Mutating a Minibinder Against a Bacterial Aldolase

The target is a bacterial 2-dehydro-3-deoxy-phosphogluconate aldolase, with this sequence: MTISPKAASLRAREICALAPIVPVLVVDDVTTARPLAEALIAGGLPSLEVTLRTPAAIEVIRVMSGVPDGHVGAGTLITPEDVRAAKEAGATFGASPGATDELLAACEAEDFPLLPGGRD

The starting design is a minibinder of 69 residues: SKKTKKKLKKIFKKFEKLQKKGRIASVRLLEPIPNPDPDPDPIYRIELVINKKPKSKDIKKAFSIILNQ

Computed backbone of the complex, before any changes:
């Protein structure tokens, strides 16, 4: 199922609107991923954005995606490879500091919701 | 809405306490993501830079306590 760019943006907002306060996480140590996600979700912050600025980020997304009742997204998406890796790891939405036409096309091709104007 | 902004301020202060206790390295309020339709509640974002080697048991406990206050 392919969603239009507008429908994809609405889907990303719907995910985040579950708690309209989103922690944006910079995590270097994957062993903290699960306990951090569990605490944030249980504390009423179930929409989590993991930035891709650390080497551990994709694995952090993978671990956090396994925690029930949470919604994990990827922040700082730059390239089409970032989109594919984030989606494969289990992210269900993304954010980018400045989406290029190339990034937007990759998100559309992967049916990957992207938050509009998600500057860091 | 005023209710959501009060919640944001309260949560931000909770994360600042975790920073002062050494549980997180940095907390920063990011630019909210506006809703293009009229909606009083944009998506608010708080950046948390997590210390490289906190004990995982300690981080869950610390966040759980502060968020349940």
């Amino acid at each position: 199922m392919t969603i239009s760019p507008k429908a994809a943006s609405l889907r990303a907002r719907e995910i985040c609107a579950l708690a309209p306060i989103v922690p944006v996480l910079v995590v270097d140590d994957v062993t903290t991923a699960r306990p951090l996600a569990e605490a944030l979700i249980a504390g009423g912050l179930p929409s989590l954005e993991v930035t891709l600025r650390t080497p551990a980020a994709i694995e952090v997304i993978r671990v956090m995606s396994g925690v029930p009742d949470g919604h994990v997204g990827a922040g700082t998406l730059i390239t089409p490879e970032d989109v594919r890796a984030a989606k494969e790891a289990g992210a269900t939405f993304g954010a980018s500091p400045g989406a290029t036409d190339e990034l937007l096309a990759a998100c559309e091709a992967e049916d990957f919701p992207l938050l509009p104007g998600g500057r860091d | 809405s005023k209710k959501t902004k009060k919640k944001l301020k309260k949560i931000f202060k909770k994360f600042e306490k975790l920073q002062k206790k050494g549980r997180i390295a940095s907390v920063r309020l990011l630019e909210p993501i506006p809703n293009p339709d009229p909606d009083p509640d944009p998506i608010y974002r708080i950046e948390l830079v997590i210390n490289k080697k906190p004990k995982s048991k300690d981080i869950k406990k610390a966040f759980s306590i502060i968020l349940n206050q």

The site centers on a target strand running from Val22 to Val26, preceded by Pro20 and Ile21 in a loop. Nearby lie a helical surface from Thr31 to Gly43, the loop residue Leu45, and charged side chains that include Arg13, Glu49 and Arg53. The binder lays its second strand, around residues 44 to 50, along the target strand. Its first helix meets the target's Ile21 and Leu45, and its second rests on the helical surface.

All structures and effects on binding described here are predictions, and they may be mistaken. Each trial mutates the best binder so far, called the incumbent, and is judged against it.

The first trial changes Lys53 to Glu in a loop and Lys60 to Tyr in the second helix. The pair is computed to be unfavorable. Lys60 lies against the target's Pro35 and forms a salt bridge with its Glu38, whereas the uncharged tyrosine rests on target Gly43. Glu53 only grazes target Thr32. The binder also shifts, and its first helix loses contact with target Ile21. The missing salt bridge is a plausible cost, though the two mutations cannot be separated.

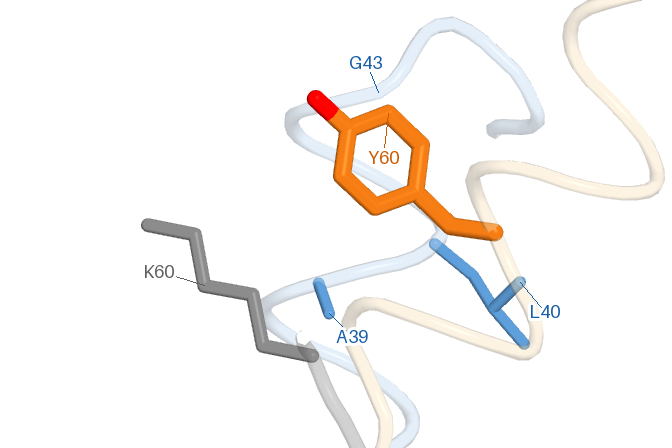
Lys60 to Tyr near target Ala39, Leu40 and Gly43, with the old binder laid onto the new pose, the old side chain gray, the new one orange and target residues blue. Here and below, any dashes link polar atoms that lie close in one sampled model; the discussion ignores those that don't recur across predictions.

Trial 2 combines Leu48 to Met, Lys53 to Arg and Leu67 to Asp, and is computed to be unfavorable. Met48 keeps the backbone pairing with the target strand and adds contact with target Pro23, while Arg53 gains a hydrogen bond to target Thr31. In the second helix, however, Asp67 gives up the leucine's packing against target Leu40. A carboxylate is poorly suited to a nonpolar surface, which may outweigh the gains.

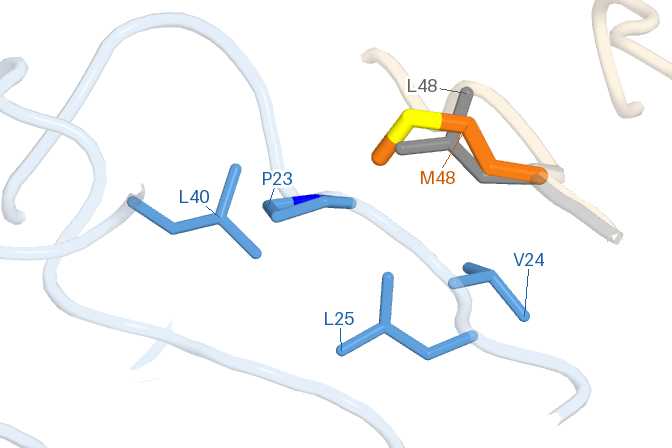
Leu48 to Met beside target Pro23, Val24, Leu25 and Leu40.

Trial 3 makes Phe15 to Glu, Lys52 to His and Lys53 to Tyr. The result is computed to be strongly unfavorable. Phe15, in the first helix, covers the target's Leu40 and Leu45, but glutamate finds no lasting partner. His52 loses contact with target Asp28, Tyr53 reaches target Pro35, and the binder moves. Replacing an aromatic ring with a charge beside two leucines is the likeliest source of the damage.

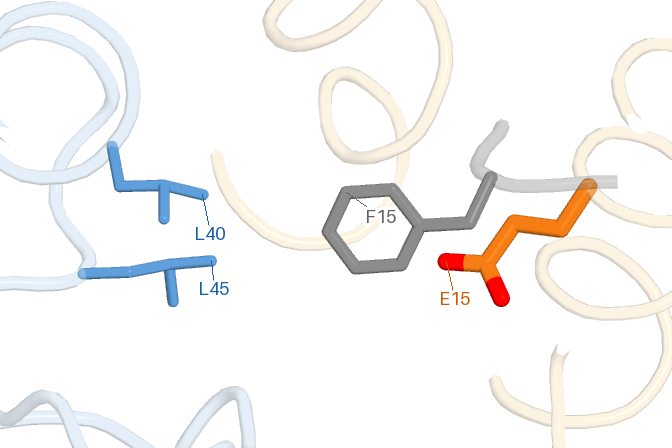
Phe15 to Glu with target Leu40 and Leu45.

In trial 4, the single mutation Lys52 to Glu is computed to be neutral. The loop lysine lies against target Asp28, and the glutamate only brushes Asp28 and Asp29. Reversing a charge beside acidic residues might seem costly, but the lysine makes no salt bridge here and apparently contributes little.

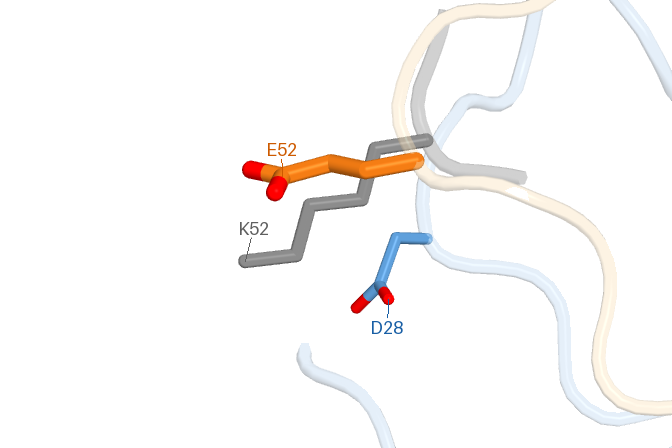
Lys52 to Glu near target Asp28.

Trial 5 introduces Ile11 to Val, Arg45 to Asn and Glu47 to Arg, which together are computed to be strongly unfavorable. On the binder's second strand, Arg45 forms salt bridges with target Glu49 and Asp120, and Glu47 forms one with target Arg53. All of these disappear. Arg47 gains a hydrogen bond to the backbone of target Asp120, but brings its positive charge close to the target's Arg53. The shorter Val11 no longer reaches target Leu45, and the binder shifts. Poorer charge matching and thinner packing may both contribute.

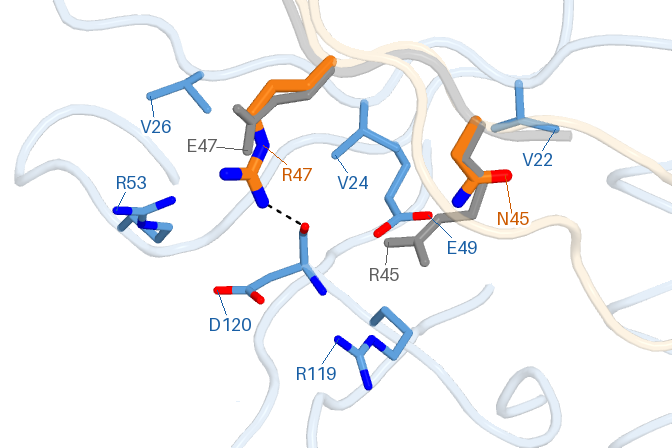
Arg45 to Asn and Glu47 to Arg among target Val22, Val24, Val26, Glu49, Arg53, Arg119 and Asp120.

Trial 6 changes only Lys7 to Glu. This mutation is computed to be favorable, and the variant becomes the incumbent. The side chain, in the first helix, moves its contact from target Ile21 to Pro20 and forms no salt bridge, so the contacts do not explain the gain. One possibility is that glutamate eases repulsion within this lysine-rich helix.

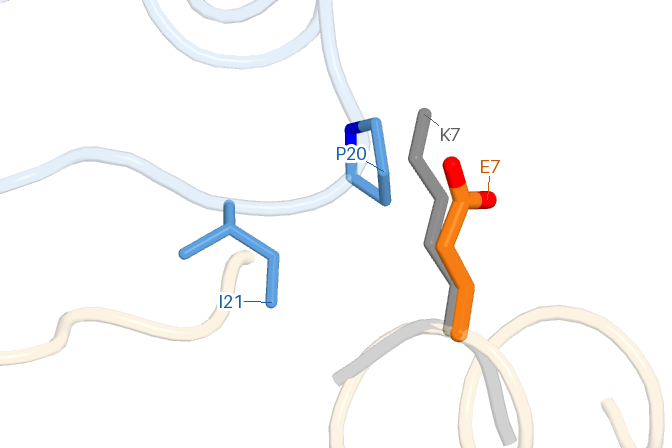
Lys7 to Glu beside target Pro20 and Ile21.

Trial 7 makes Leu8 to Ala, Ile46 to Ala and Ser56 to Ala. The set is computed to be favorable, and all three are carried forward. Ala8, in the first helix, touches target Pro20 as well as Ile21. Ala46 retains contact with target Ile21 and the backbone hydrogen bonds to target Val22 and Val24. Ala56, in the second helix, touches the target only lightly, as serine does. Elsewhere the binder's Ile11 gains contact with target Pro20. Smaller side chains may let the binder settle more closely around this loop, but no single alanine can be credited.

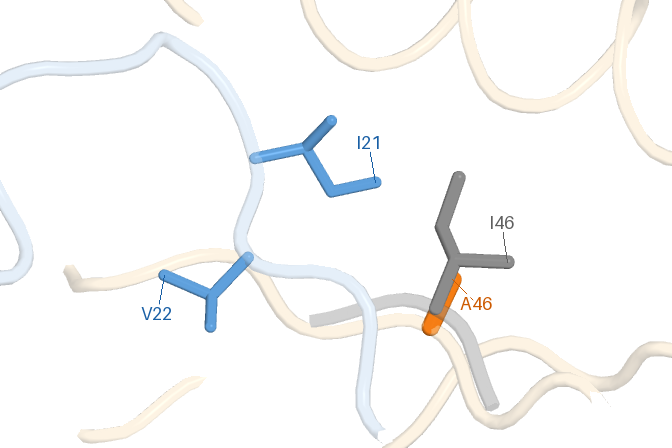
Ile46 to Ala beside target Ile21 and Val22.

Ser64 to Leu, the mutation of trial 8, is computed to make no appreciable difference, so the incumbent stands. In the second helix, leucine turns a glancing contact with target Ala39 into real packing. A little extra nonpolar contact at this spot seems to be worth little.

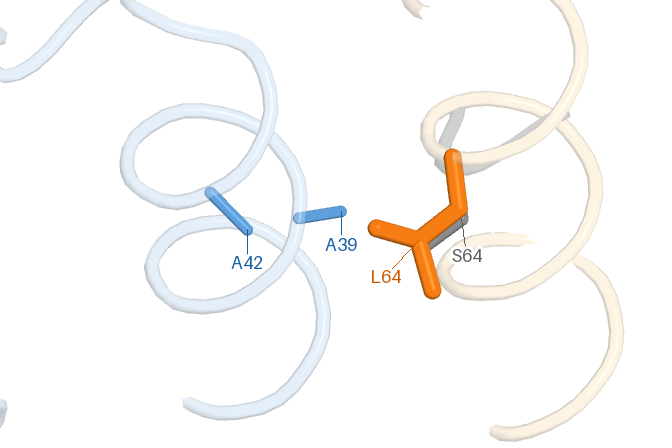
Ser64 to Leu near target Ala39 and Ala42.

Trial 9 tests Leu30 to Phe, and the exchange is computed to be neutral. Both side chains reach from a binder loop to target Val24, suggesting that either nonpolar shape serves. A new backbone hydrogen bond from the binder's Pro34 to target Arg13 brings no clear benefit, and the mutation is not kept.

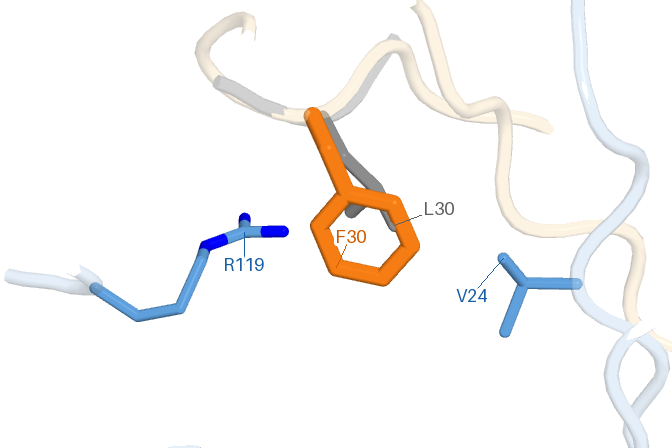
Leu30 to Phe with target Val24 and Arg119.

Trial 10 pairs Leu48 to Met with Ile59 to Leu and is computed to be unfavorable. Met48 reproduces the leucine's backbone bonds and its contact with target Leu25. In the second helix, Leu59 keeps target Pro35 and Leu36 but loses Thr32. Nearby, the binder's Lys60 loses its salt bridge with target Glu38, and its Phe63 trades target Leu36 for Ala39. These conservative changes appear to reseat the helix. Methionine at 48 has now featured in two unfavorable variants, though never alone.

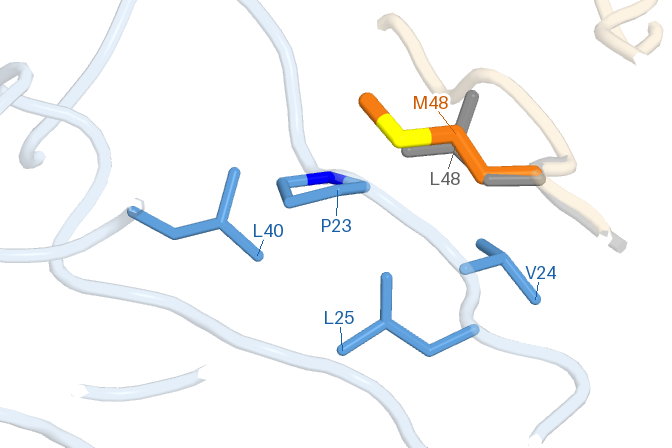
Leu48 to Met in trial 10, with target Pro23, Val24, Leu25 and Leu40.

For trial 11, Glu47 to Gln, the effect is computed to be negligible, and glutamate stays. Glutamine still lies against target Val26 and replaces the salt bridge to target Arg53 with a hydrogen bond. This strand position therefore seems to be satisfied by a polar partner for the arginine, with or without a negative charge.

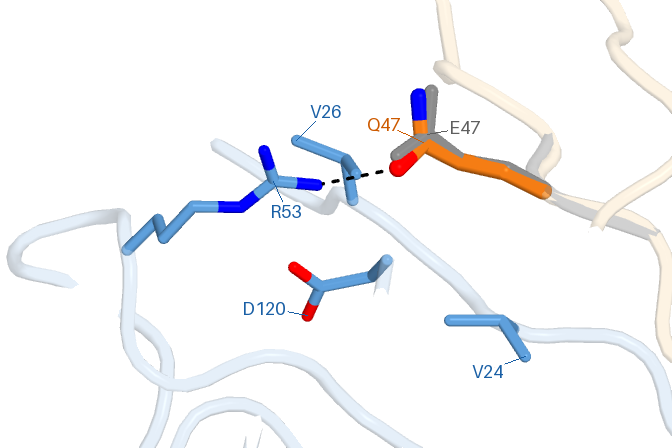
Glu47 to Gln among target Val24, Val26, Arg53 and Asp120.

Trial 12 brings together Thr4 to Pro, Ile11 to Ala and Ala46 to Pro. The combination is computed to be unfavorable. Pro4 loosens the contact with target Pro20, and Ala11 retains only a light touch on Ile21 where isoleucine covers target Pro20, Ile21 and Leu45. Pro46 gains contact with target Pro23 but loses the backbone bond to target Val22, as expected of a residue with no amide hydrogen. Either the lost packing or the interrupted strand pairing could account for the result.

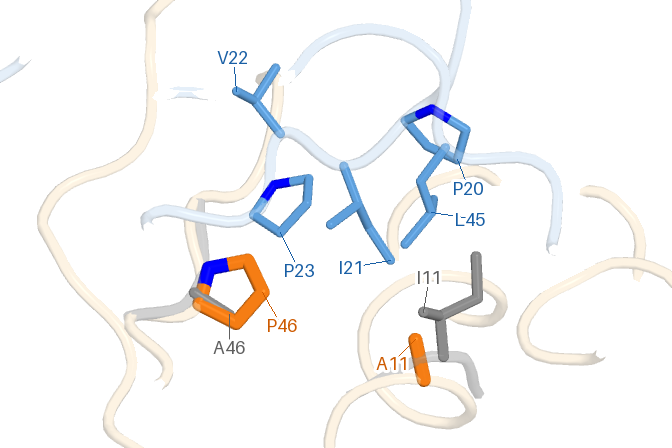
Ala46 to Pro and Ile11 to Ala with target Pro20, Ile21, Val22, Pro23 and Leu45.

Trial 13 makes Lys53 to Leu, Pro54 to Val and Leu67 to Ile. Overall it is computed to be neutral, and none is retained. Leu53 has no steady partner, and Val54 weakens the contact with target Thr32. Ile67 rests on target Ala39 instead of Leu40, Gly43 and Leu45. Meanwhile the binder's Ala56 gains packing against target Thr31 and Thr32, so gains and losses may cancel.

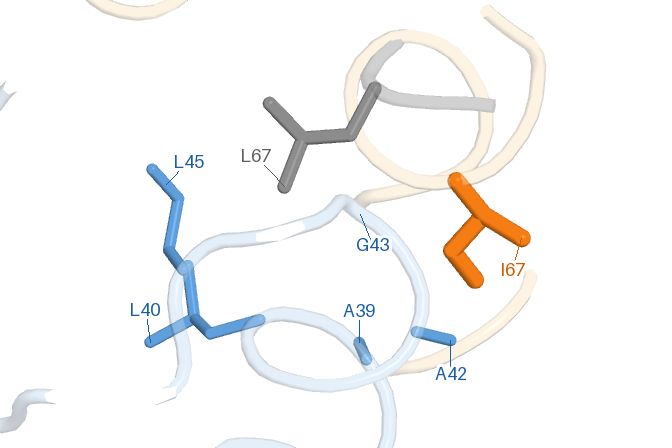
Leu67 to Ile near target Ala39, Leu40, Ala42, Gly43 and Leu45.

In trial 14, Arg23 to Ile and Pro40 to Lys are together computed to be favorable, giving a new incumbent. Neither loop position holds a steady contact with the target before or after. Elsewhere, the hydrogen bond to target Arg13 passes from the binder's Asn35 to the backbone of its Pro34, and contacts along the second helix rearrange a little. These changes offer no clear explanation, and the effect may act through the binder's own conformation.

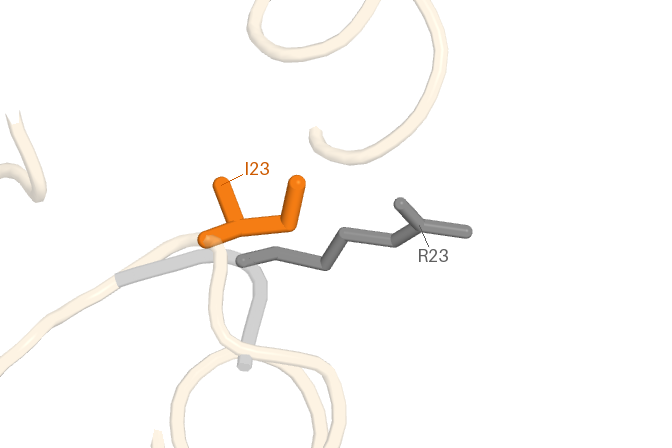
Arg23 to Ile, with no target residue close enough to be drawn.

Trial 15 combines Leu29 to Val, Arg45 to Asp and Lys52 to Ile. The outcome is computed to be strongly unfavorable. Asp45 puts a negative charge beside target Glu49, the arginine's salt-bridge partner, although it does pair with target Arg119. Ile52 keeps the contact with target Asp28, while Val29 loses a faint one with target Ile21. The binder's Tyr44 and Ala46 also come away from that isoleucine. The charge reversal is the leading suspect, since both variants lacking Arg45 fare very poorly, but each carries other mutations.

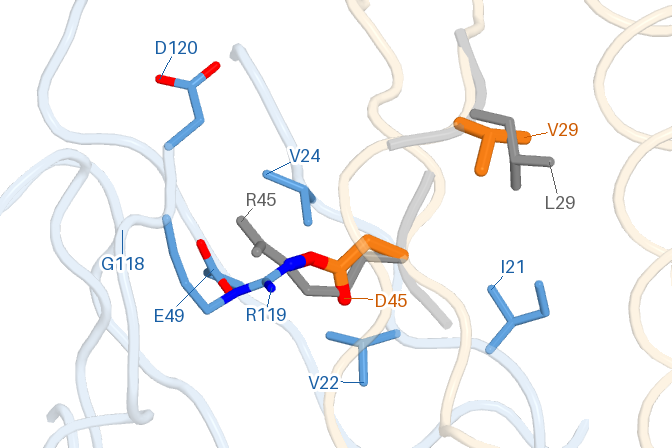
Arg45 to Asp and Leu29 to Val with target Ile21, Val22, Val24, Glu49, Gly118, Arg119 and Asp120.

Trial 16, with Ile43 to Glu and Phe63 to Trp, is computed to be unfavorable. Glu43, in a loop, keeps target Cys16 and gains Val22, but loses contact with target Arg13 despite their opposite charges. Phe63 sits against target Leu36 and Leu40, whereas tryptophan lies over Ala39, Ala42 and Gly43. The larger ring may not fit against the leucines, leaving it on a shallower surface.

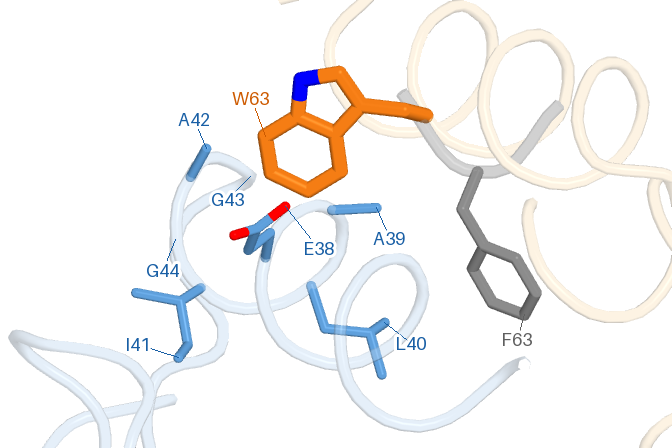
Phe63 to Trp along the target stretch from Glu38 to Gly44.

Trial 17 makes Leu67 to Ile on its own, and the mutation is computed to be unfavorable. Isoleucine keeps only target Gly43, losing Leu40 and Leu45, and the binder's Ala56 leaves target Thr32. Branching nearer the backbone probably denies it leucine's reach. It loses the same two leucines in trial 13, where the accompanying mutations or the different incumbent may mask the cost.

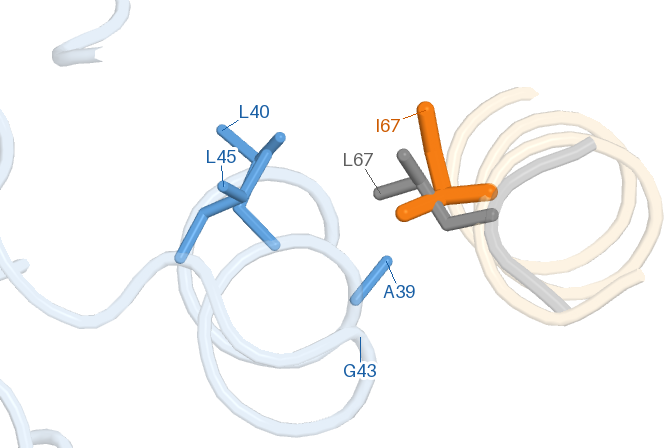
Leu67 to Ile with target Ala39, Leu40, Gly43 and Leu45.

The best design overall is the incumbent from trial 14, with this sequence: SKKTKKEAKKIFKKFEKLQKKGIIASVRLLEPIPNPDPDKDPIYRAELVINKKPKAKDIKKAFSIILNQ

It carries Lys7 to Glu, Leu8 to Ala, Arg23 to Ile, Pro40 to Lys, Ile46 to Ala and Ser56 to Ala. Together these are computed to be strongly favorable relative to the start, and the interface is predicted with confidence.

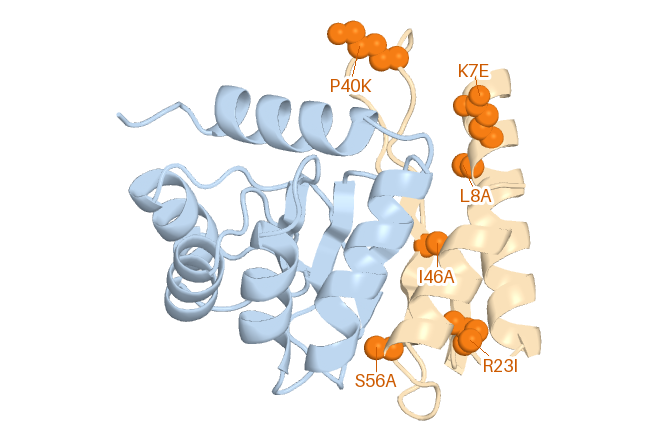
The final complex, with the target pale blue, the binder pale orange and the side chains that differ from the start as orange spheres.

For this target, the predictions favor a binder strand whose residues 44, 46, 48 and 50 pair through the backbone with target Val22, Val24 and Val26. Alanine suffices at binder position 46, while proline interrupts the pairing. Along that strand they favor arginine at 45, facing target Glu49, and glutamate or glutamine at 47, facing target Arg53. Variants that put like charges at these places are among the poorest.

On either side, the predictions favor nonpolar side chains of the right shape: binder Ile11 and Phe15 over target Ile21 and Leu45, and binder Phe63 and Leu67 over target Leu36, Leu40 and Leu45. Variants that shorten residue 11, enlarge 63, or put a charge at 15 or 67 fare worse, although only the preference for leucine over isoleucine at 67 is tested in isolation. The modelled results also favor Glu7 and Ala8 near target Pro20, and keeping Lys60 opposite target Glu38, while binder positions 30, 52 and 64 tolerate the single substitutions tried.